The target is a bacterial ABM domain-containing protein.

Target sequence: MTTMFVRHTVSDYKTWRKVYDDFAPVQKAKGVAAEAVYRAVENPNDITVTHEFATIEAAQAFAESAELKNAMQKAGVAKAPTIWFTKKA

Starting minibinder sequence: QEISDEELGRFEGWSSADVIEYVAWVLGPEADAEMSRLMARITRISRDDKRRIMRLLIRIGENHGDPAARREVIRELRELLREIARSQ

All structures and binding effects described here are computed estimates, and experiments would be needed to confirm them.

The first design carries H64P, in a binder loop, and its predicted binding is weaker than that of the starting sequence. The model cannot place the binder reliably with either histidine or proline here, so contacts offer no explanation. The starting sequence remains the best design so far.

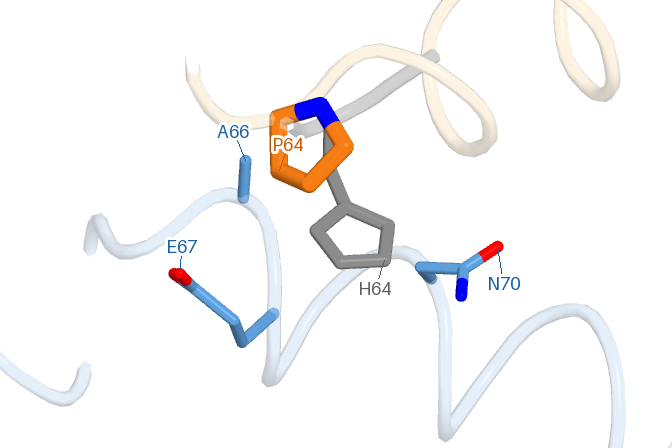
H64P is shown with the old side chain in gray, the new one in orange, and target Ala66, Glu67 and Asn70 in blue. Throughout, dashed lines are the polar contacts of just the one model drawn; the description keeps to bonds found in a majority of the models.

Combining P29R and E79D improves predicted binding. The binder now takes a defined position, with its loop residue Arg29 lying against target Glu64 and hydrogen bonding to it through the binder backbone. Proline has no backbone NH to donate, so its removal may matter as much as the added arginine. Binder Asp79, in helix 5, makes no lasting contact with the target. P29R is thus the likelier contributor, though the mutations are not tested separately. Both are carried forward.

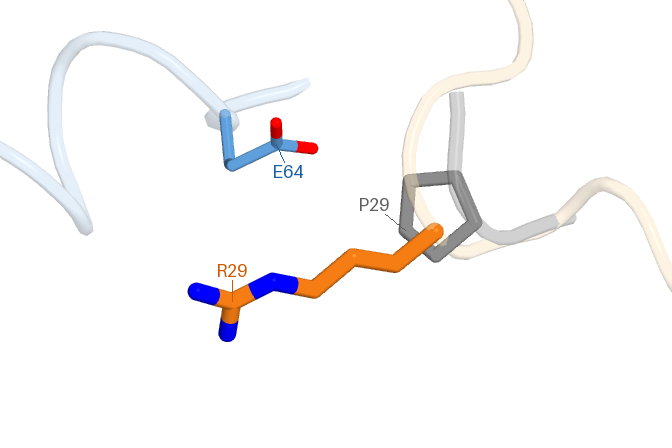
P29R is shown with target Glu64.

G28Q, in the same loop, is expected to reduce affinity sharply. Binder Gly28 only grazes target Glu64 and Lys69, yet with glutamine the complex is no longer reliably modelled. The loop may need a backbone shape that glycine adopts easily, or there may be little room for a side chain.

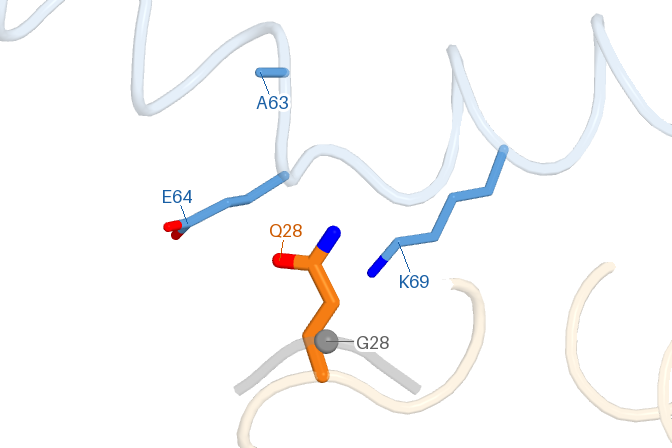
G28Q is shown with target Ala63, Glu64 and Lys69.

H64P, now made alongside P29R and E79D, lowers predicted affinity relative to the best design so far. Binder His64 rests against Ala66, Glu67 and Asn70 on a target helix, whereas proline reaches only Ala66. The compact proline ring seems unable to cover the polar surface that histidine spans, and His64 is kept.

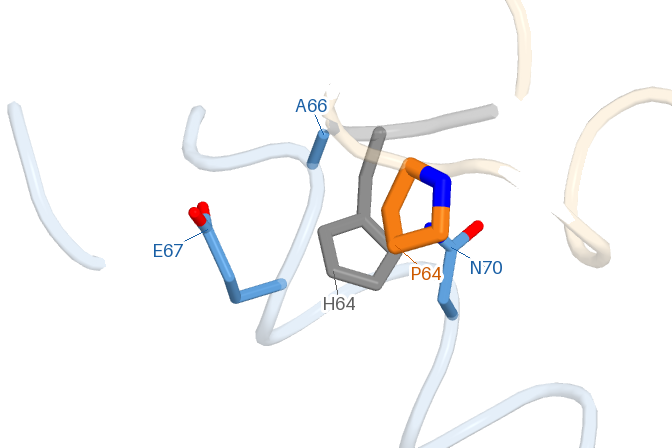
H64P is shown with target Ala66, Glu67 and Asn70.

With E21L, in helix 2, the design is less likely to bind, by the model. Glutamate and leucine both make only marginal contact with target Ala80, so the contacts do not account for the difference.

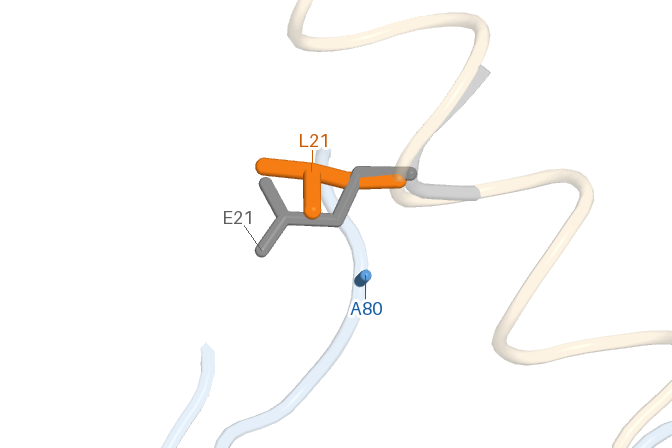
E21L is shown with target Ala80.

R70E, in helix 5, weakens predicted binding. Binder Arg70 just brushes target Ala66, and with glutamate the binder's placement becomes uncertain. Target Glu64 and Glu67 lie close to Ala66, so one possibility is that a negative charge is unwelcome beside this acidic stretch.

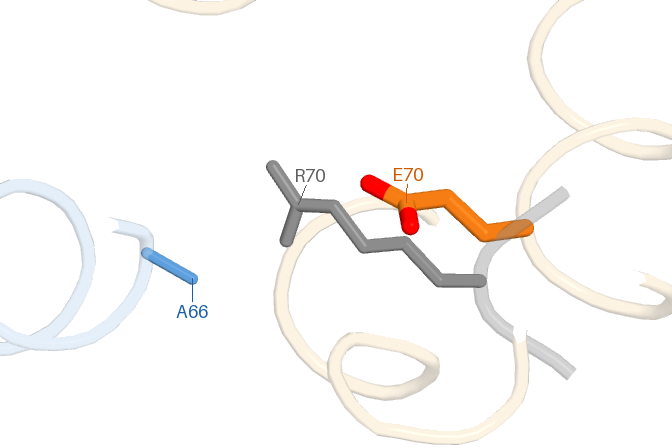
R70E is shown with target Ala66.

The next design introduces G28R, and predicted affinity is much lower. Where glycine sits lightly beside target Glu64 and Lys69, arginine leaves the binder without a dependable position. A neutral and a positive side chain have now had similar effects, which suggests that space or backbone geometry matters more here than charge. Binder Gly28 stays.

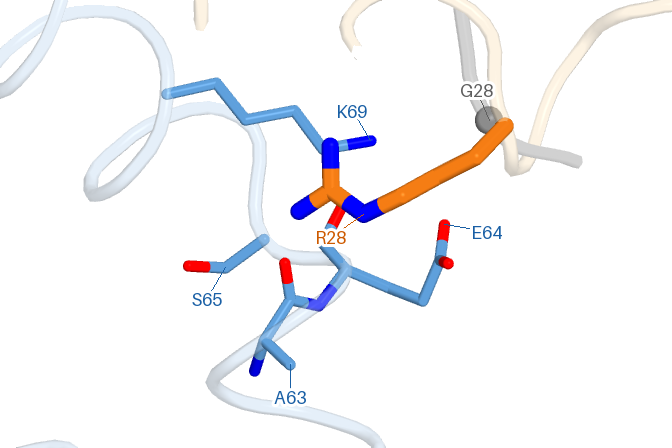
G28R is laid onto the earlier design's pose, with target Ala63, Glu64, Ser65 and Lys69.

Y22F removes a hydroxyl from helix 2 and reduces predicted binding. Like binder Tyr22, phenylalanine lies against target Lys79 and Ala80, and it also reaches Gln73. The added contact does not make for a better design. The hydroxyl appears to be useful, although the contacts in this complex do not show why.

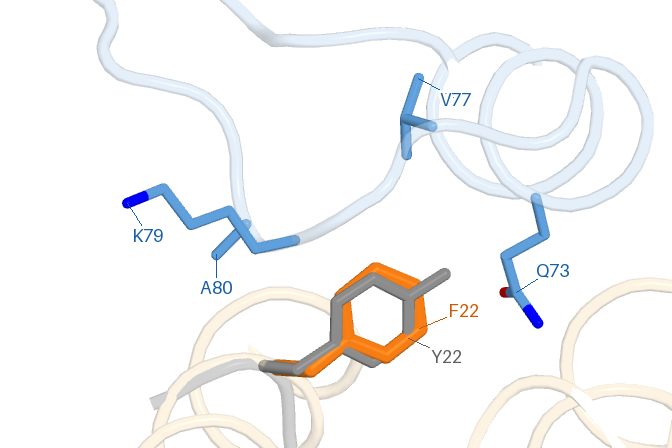
Y22F is shown with target Gln73, Val77, Lys79 and Ala80.

W25M, a turn farther along helix 2, makes predicted binding far weaker. Binder Trp25 nestles against target Lys69, Met72, Ala80 and Pro81, and its backbone hydrogen bonds to Lys69. It thereby bridges a target helix and a loop across a largely nonpolar patch. With methionine, the model finds no convincing arrangement. Hydrophobicity alone seems insufficient, probably because a slender, flexible chain cannot replace the broad, rigid indole ring.

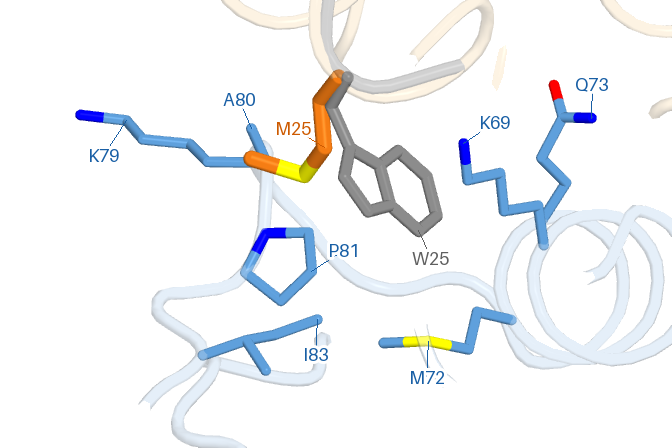
W25M is laid onto the earlier design's pose, among target residues including Lys69, Met72, Ala80 and Pro81.

For D18F, also in helix 2, predicted affinity is far lower. Binder Asp18 lies against target Lys79 and forms a salt bridge with it, while the phenylalanine design has no reliable placement. Exchanging a small carboxylate for a bulky neutral ring rules out that charge pairing, a likely reason for the loss.

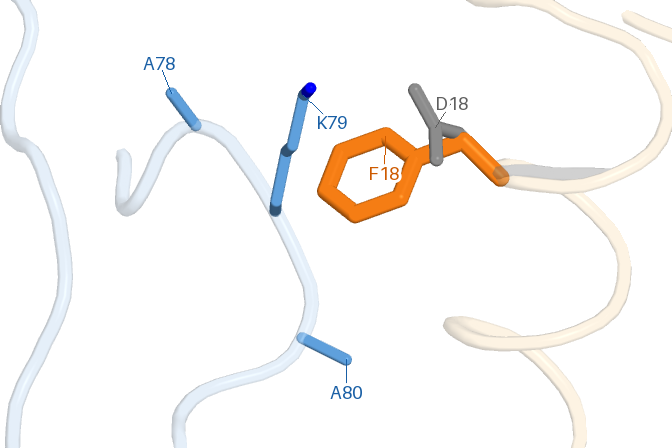
D18F is laid onto the earlier design's pose, with target Ala78, Lys79 and Ala80.

Y22Q leaves the design much less likely to bind, by the model. The contacts of binder Tyr22 with target Lys79 and Ala80 give way to a poorly defined complex. Taken with Y22F, this suggests that neither an aromatic ring nor a polar tip alone matches tyrosine, which supplies both.

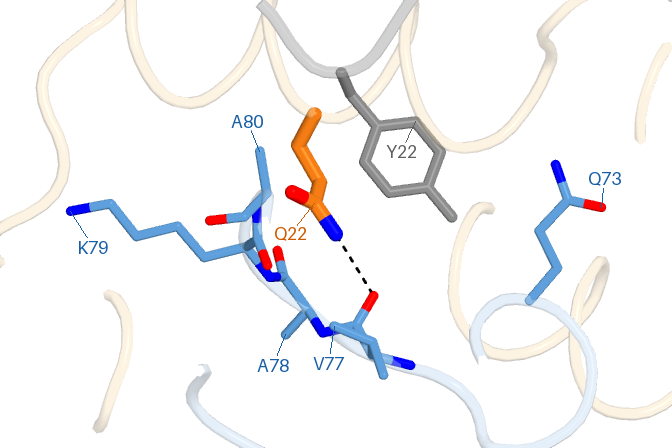
Y22Q is shown with target Gln73, Val77, Ala78, Lys79 and Ala80.

W14L, in the loop before helix 2, is expected to enhance affinity greatly. Binder Trp14 presses against target Ala78 and Lys79, which leucine only skims. The gains appear elsewhere: binder Arg10 now lies against target Ser11 and hydrogen bonds to it, and binder Tyr22 forms a hydrogen bond to the backbone of target Val77. The bulky tryptophan may have been holding these neighbors away from the target, so that less contact at one position allows a closer fit overall. W14L joins P29R and E79D in the best design so far.

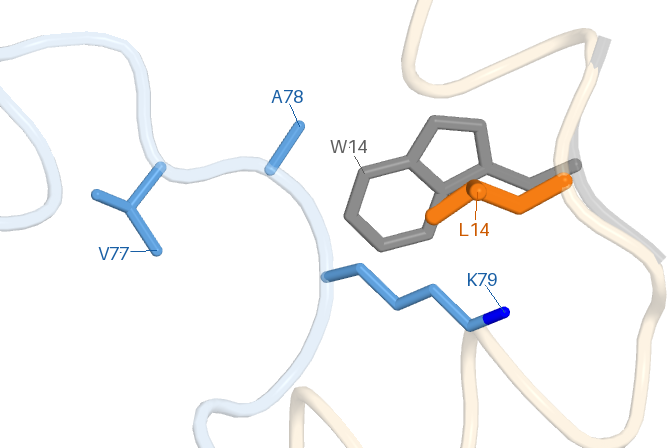
W14L is shown with target Val77, Ala78 and Lys79.

On this background, E21M greatly reduces predicted binding. Binder Glu21 now sits against target Ala80, and with methionine the docking becomes uncertain. Both leucine and methionine have fared worse than glutamate, which hints at a preference for a polar or acidic residue, though the contact with alanine does not itself explain this.

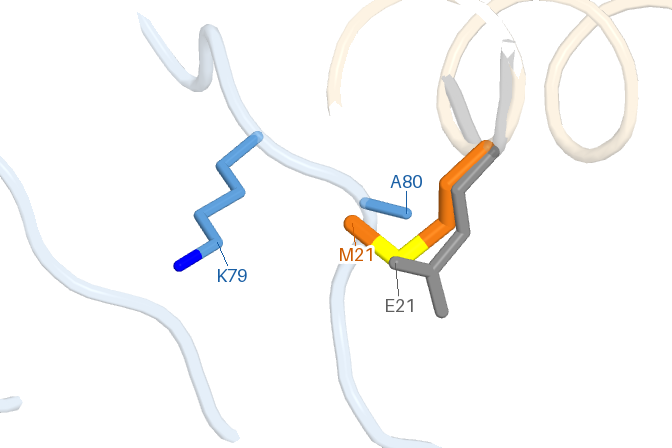
E21M is laid onto the earlier design's pose, with target Lys79 and Ala80.

G61S, in helix 4, gives lower predicted affinity. Binder Gly61 makes only glancing contact with target Asn70 and Gln73. Serine fits against Asn70 and hydrogen bonds to Gln73, but the bond from the backbone of binder Leu57 to that same glutamine disappears. The new hydroxyl may compete for an already engaged partner or nudge the helix outward. Glycine is retained.

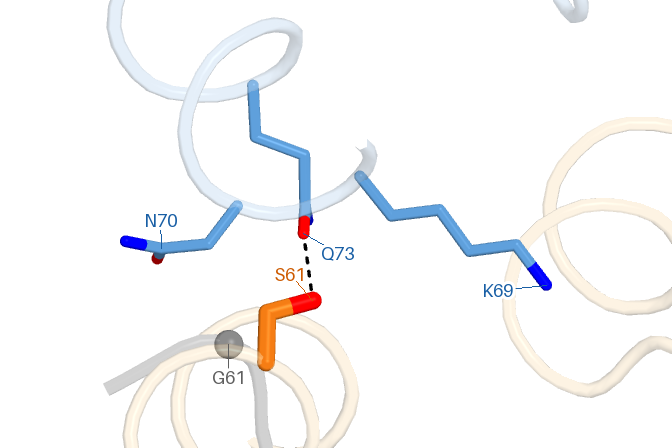
G61S is shown with target Lys69, Asn70 and Gln73.

With E7L, in helix 1, predicted binding is stronger. Binder Glu7 has no persistent contact with the target, whereas leucine settles onto target Gly76 and Ala78. These small residues offer no charged partner for glutamate and plausibly suit a nonpolar side chain. The neighbors also rearrange: binder Glu6 takes over the hydrogen bond to target Ser11 from binder Arg10, which now bonds to the backbone of target Gly76 and lies against Ala78. The improvement may reflect both effects, and E7L is carried forward.

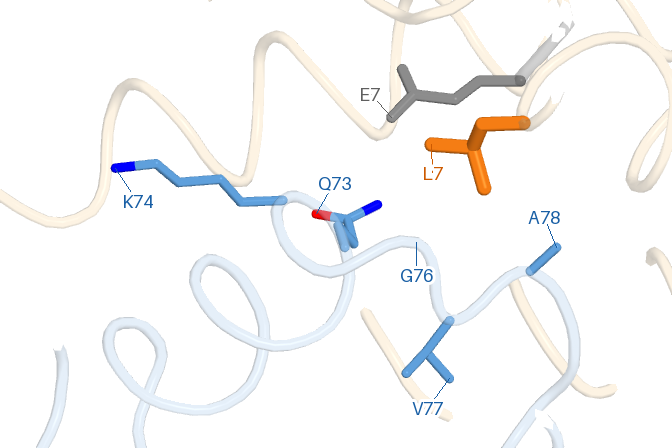
E7L is shown with target Gln73, Lys74, Gly76, Val77 and Ala78.

Y22T is expected to reduce affinity relative to the best design so far. Binder Tyr22 at this stage hydrogen bonds to the backbone of target Val77 and covers Ala78 and Lys79. Threonine keeps the Lys79 contact and bonds to the backbone of target Ala80 instead, while binder Glu21 loses its contact with Ala80. A hydroxyl on a short side chain can find a partner, but apparently cannot reproduce the reach and surface of tyrosine.

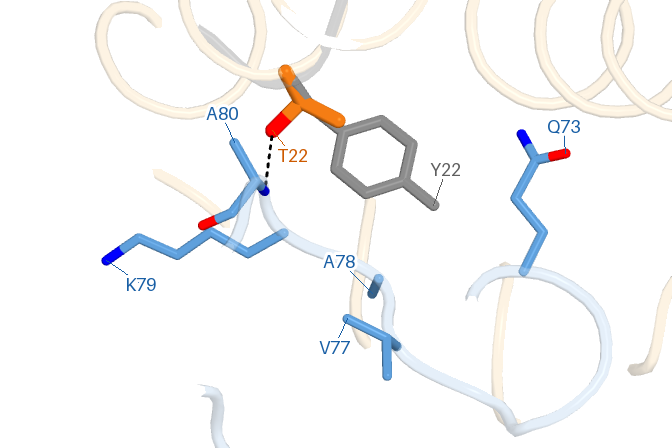
Y22T is shown with target Gln73, Val77, Ala78, Lys79 and Ala80.

R10T and L14Q together leave predicted binding essentially unchanged. Binder Thr10 still meets target Ala78, but lacks the arginine's contact with Ser11 and its hydrogen bond to the Gly76 backbone. Binder Gln14 rests on target Lys79 as leucine does, and binder Tyr22 gains packing against target Val77. Both positions seem fairly tolerant, although opposing effects could be cancelling. Neither mutation is carried forward.

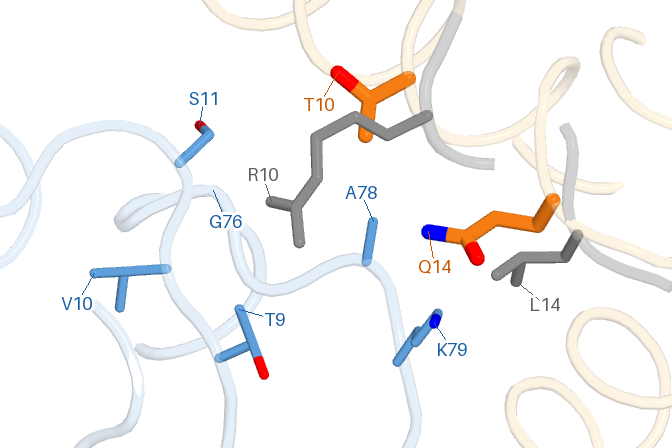
R10T and L14Q are shown with target residues including Ser11, Gly76, Ala78 and Lys79.

Pairing L27E with R29K makes predicted binding much weaker. Binder Leu27, in helix 2, lightly touches target Glu64 and Lys69, while binder Arg29 contacts Glu64 and bonds to it through the binder backbone. With both mutations, no trustworthy complex emerges. Lysine preserves the positive charge and backbone NH, so the new glutamate is the more suspect change: it could repel target Glu64 or disturb the binder's own packing. This design cannot separate the effects.

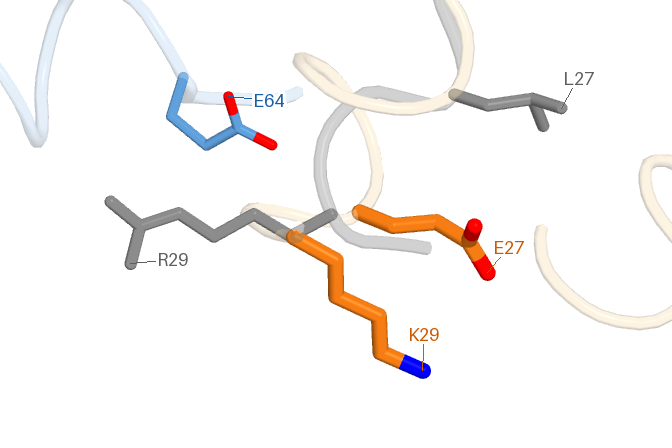
L27E and R29K are laid onto the earlier design's pose, with target Glu64.

The best design overall carries E7L, W14L, P29R and E79D. Its predicted binding is far stronger than that of the starting sequence, and its interface is modelled with confidence.

Final sequence: QEISDELLGRFEGLSSADVIEYVAWVLGREADAEMSRLMARITRISRDDKRRIMRLLIRIGENHGDPAARREVIRELRDLLREIARSQ

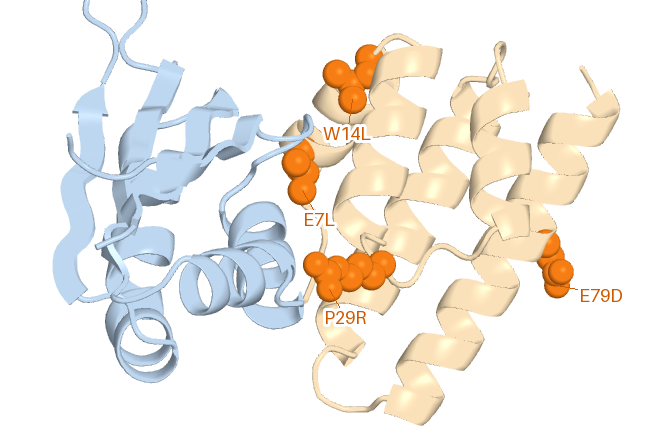
The whole final complex is shown with the target in pale blue, the binder in pale orange, and side chains that differ from the start as orange spheres.

The predictions favor a binder whose helix 2 engages the target loop from Gly76 to Pro81 and reaches across to the neighboring target helix. Binder Trp25 supplies a broad aromatic surface for target Lys69, Met72, Ala80 and Pro81, and the backbones of binder Trp25 and Val26 hydrogen bond to that lysine. Binder Tyr22 provides both a ring for packing and a hydroxyl that reaches the target Val77 backbone. Acidic side chains are preferred at binder Asp18, which pairs with target Lys79, and, for less clear reasons, at binder Glu21.

Around this center, the model favors leucine at binder position 7 against target Gly76 and Ala78, and a residue smaller than tryptophan at position 14. Facing the target helix, it favors binder His64, glycine at positions 28 and 61, and probably Arg29 with its backbone free to hydrogen bond, though that residue is introduced only together with E79D. The predictions argue against proline at binder position 64, hydrophobic replacements at 18 and 21, smaller substitutes for Tyr22 or Trp25, and glutamate at 70 or possibly 27. They also caution against judging a mutation by its own contacts, since a smaller side chain can improve its neighbors' fit and a new hydrogen bond can displace an existing one.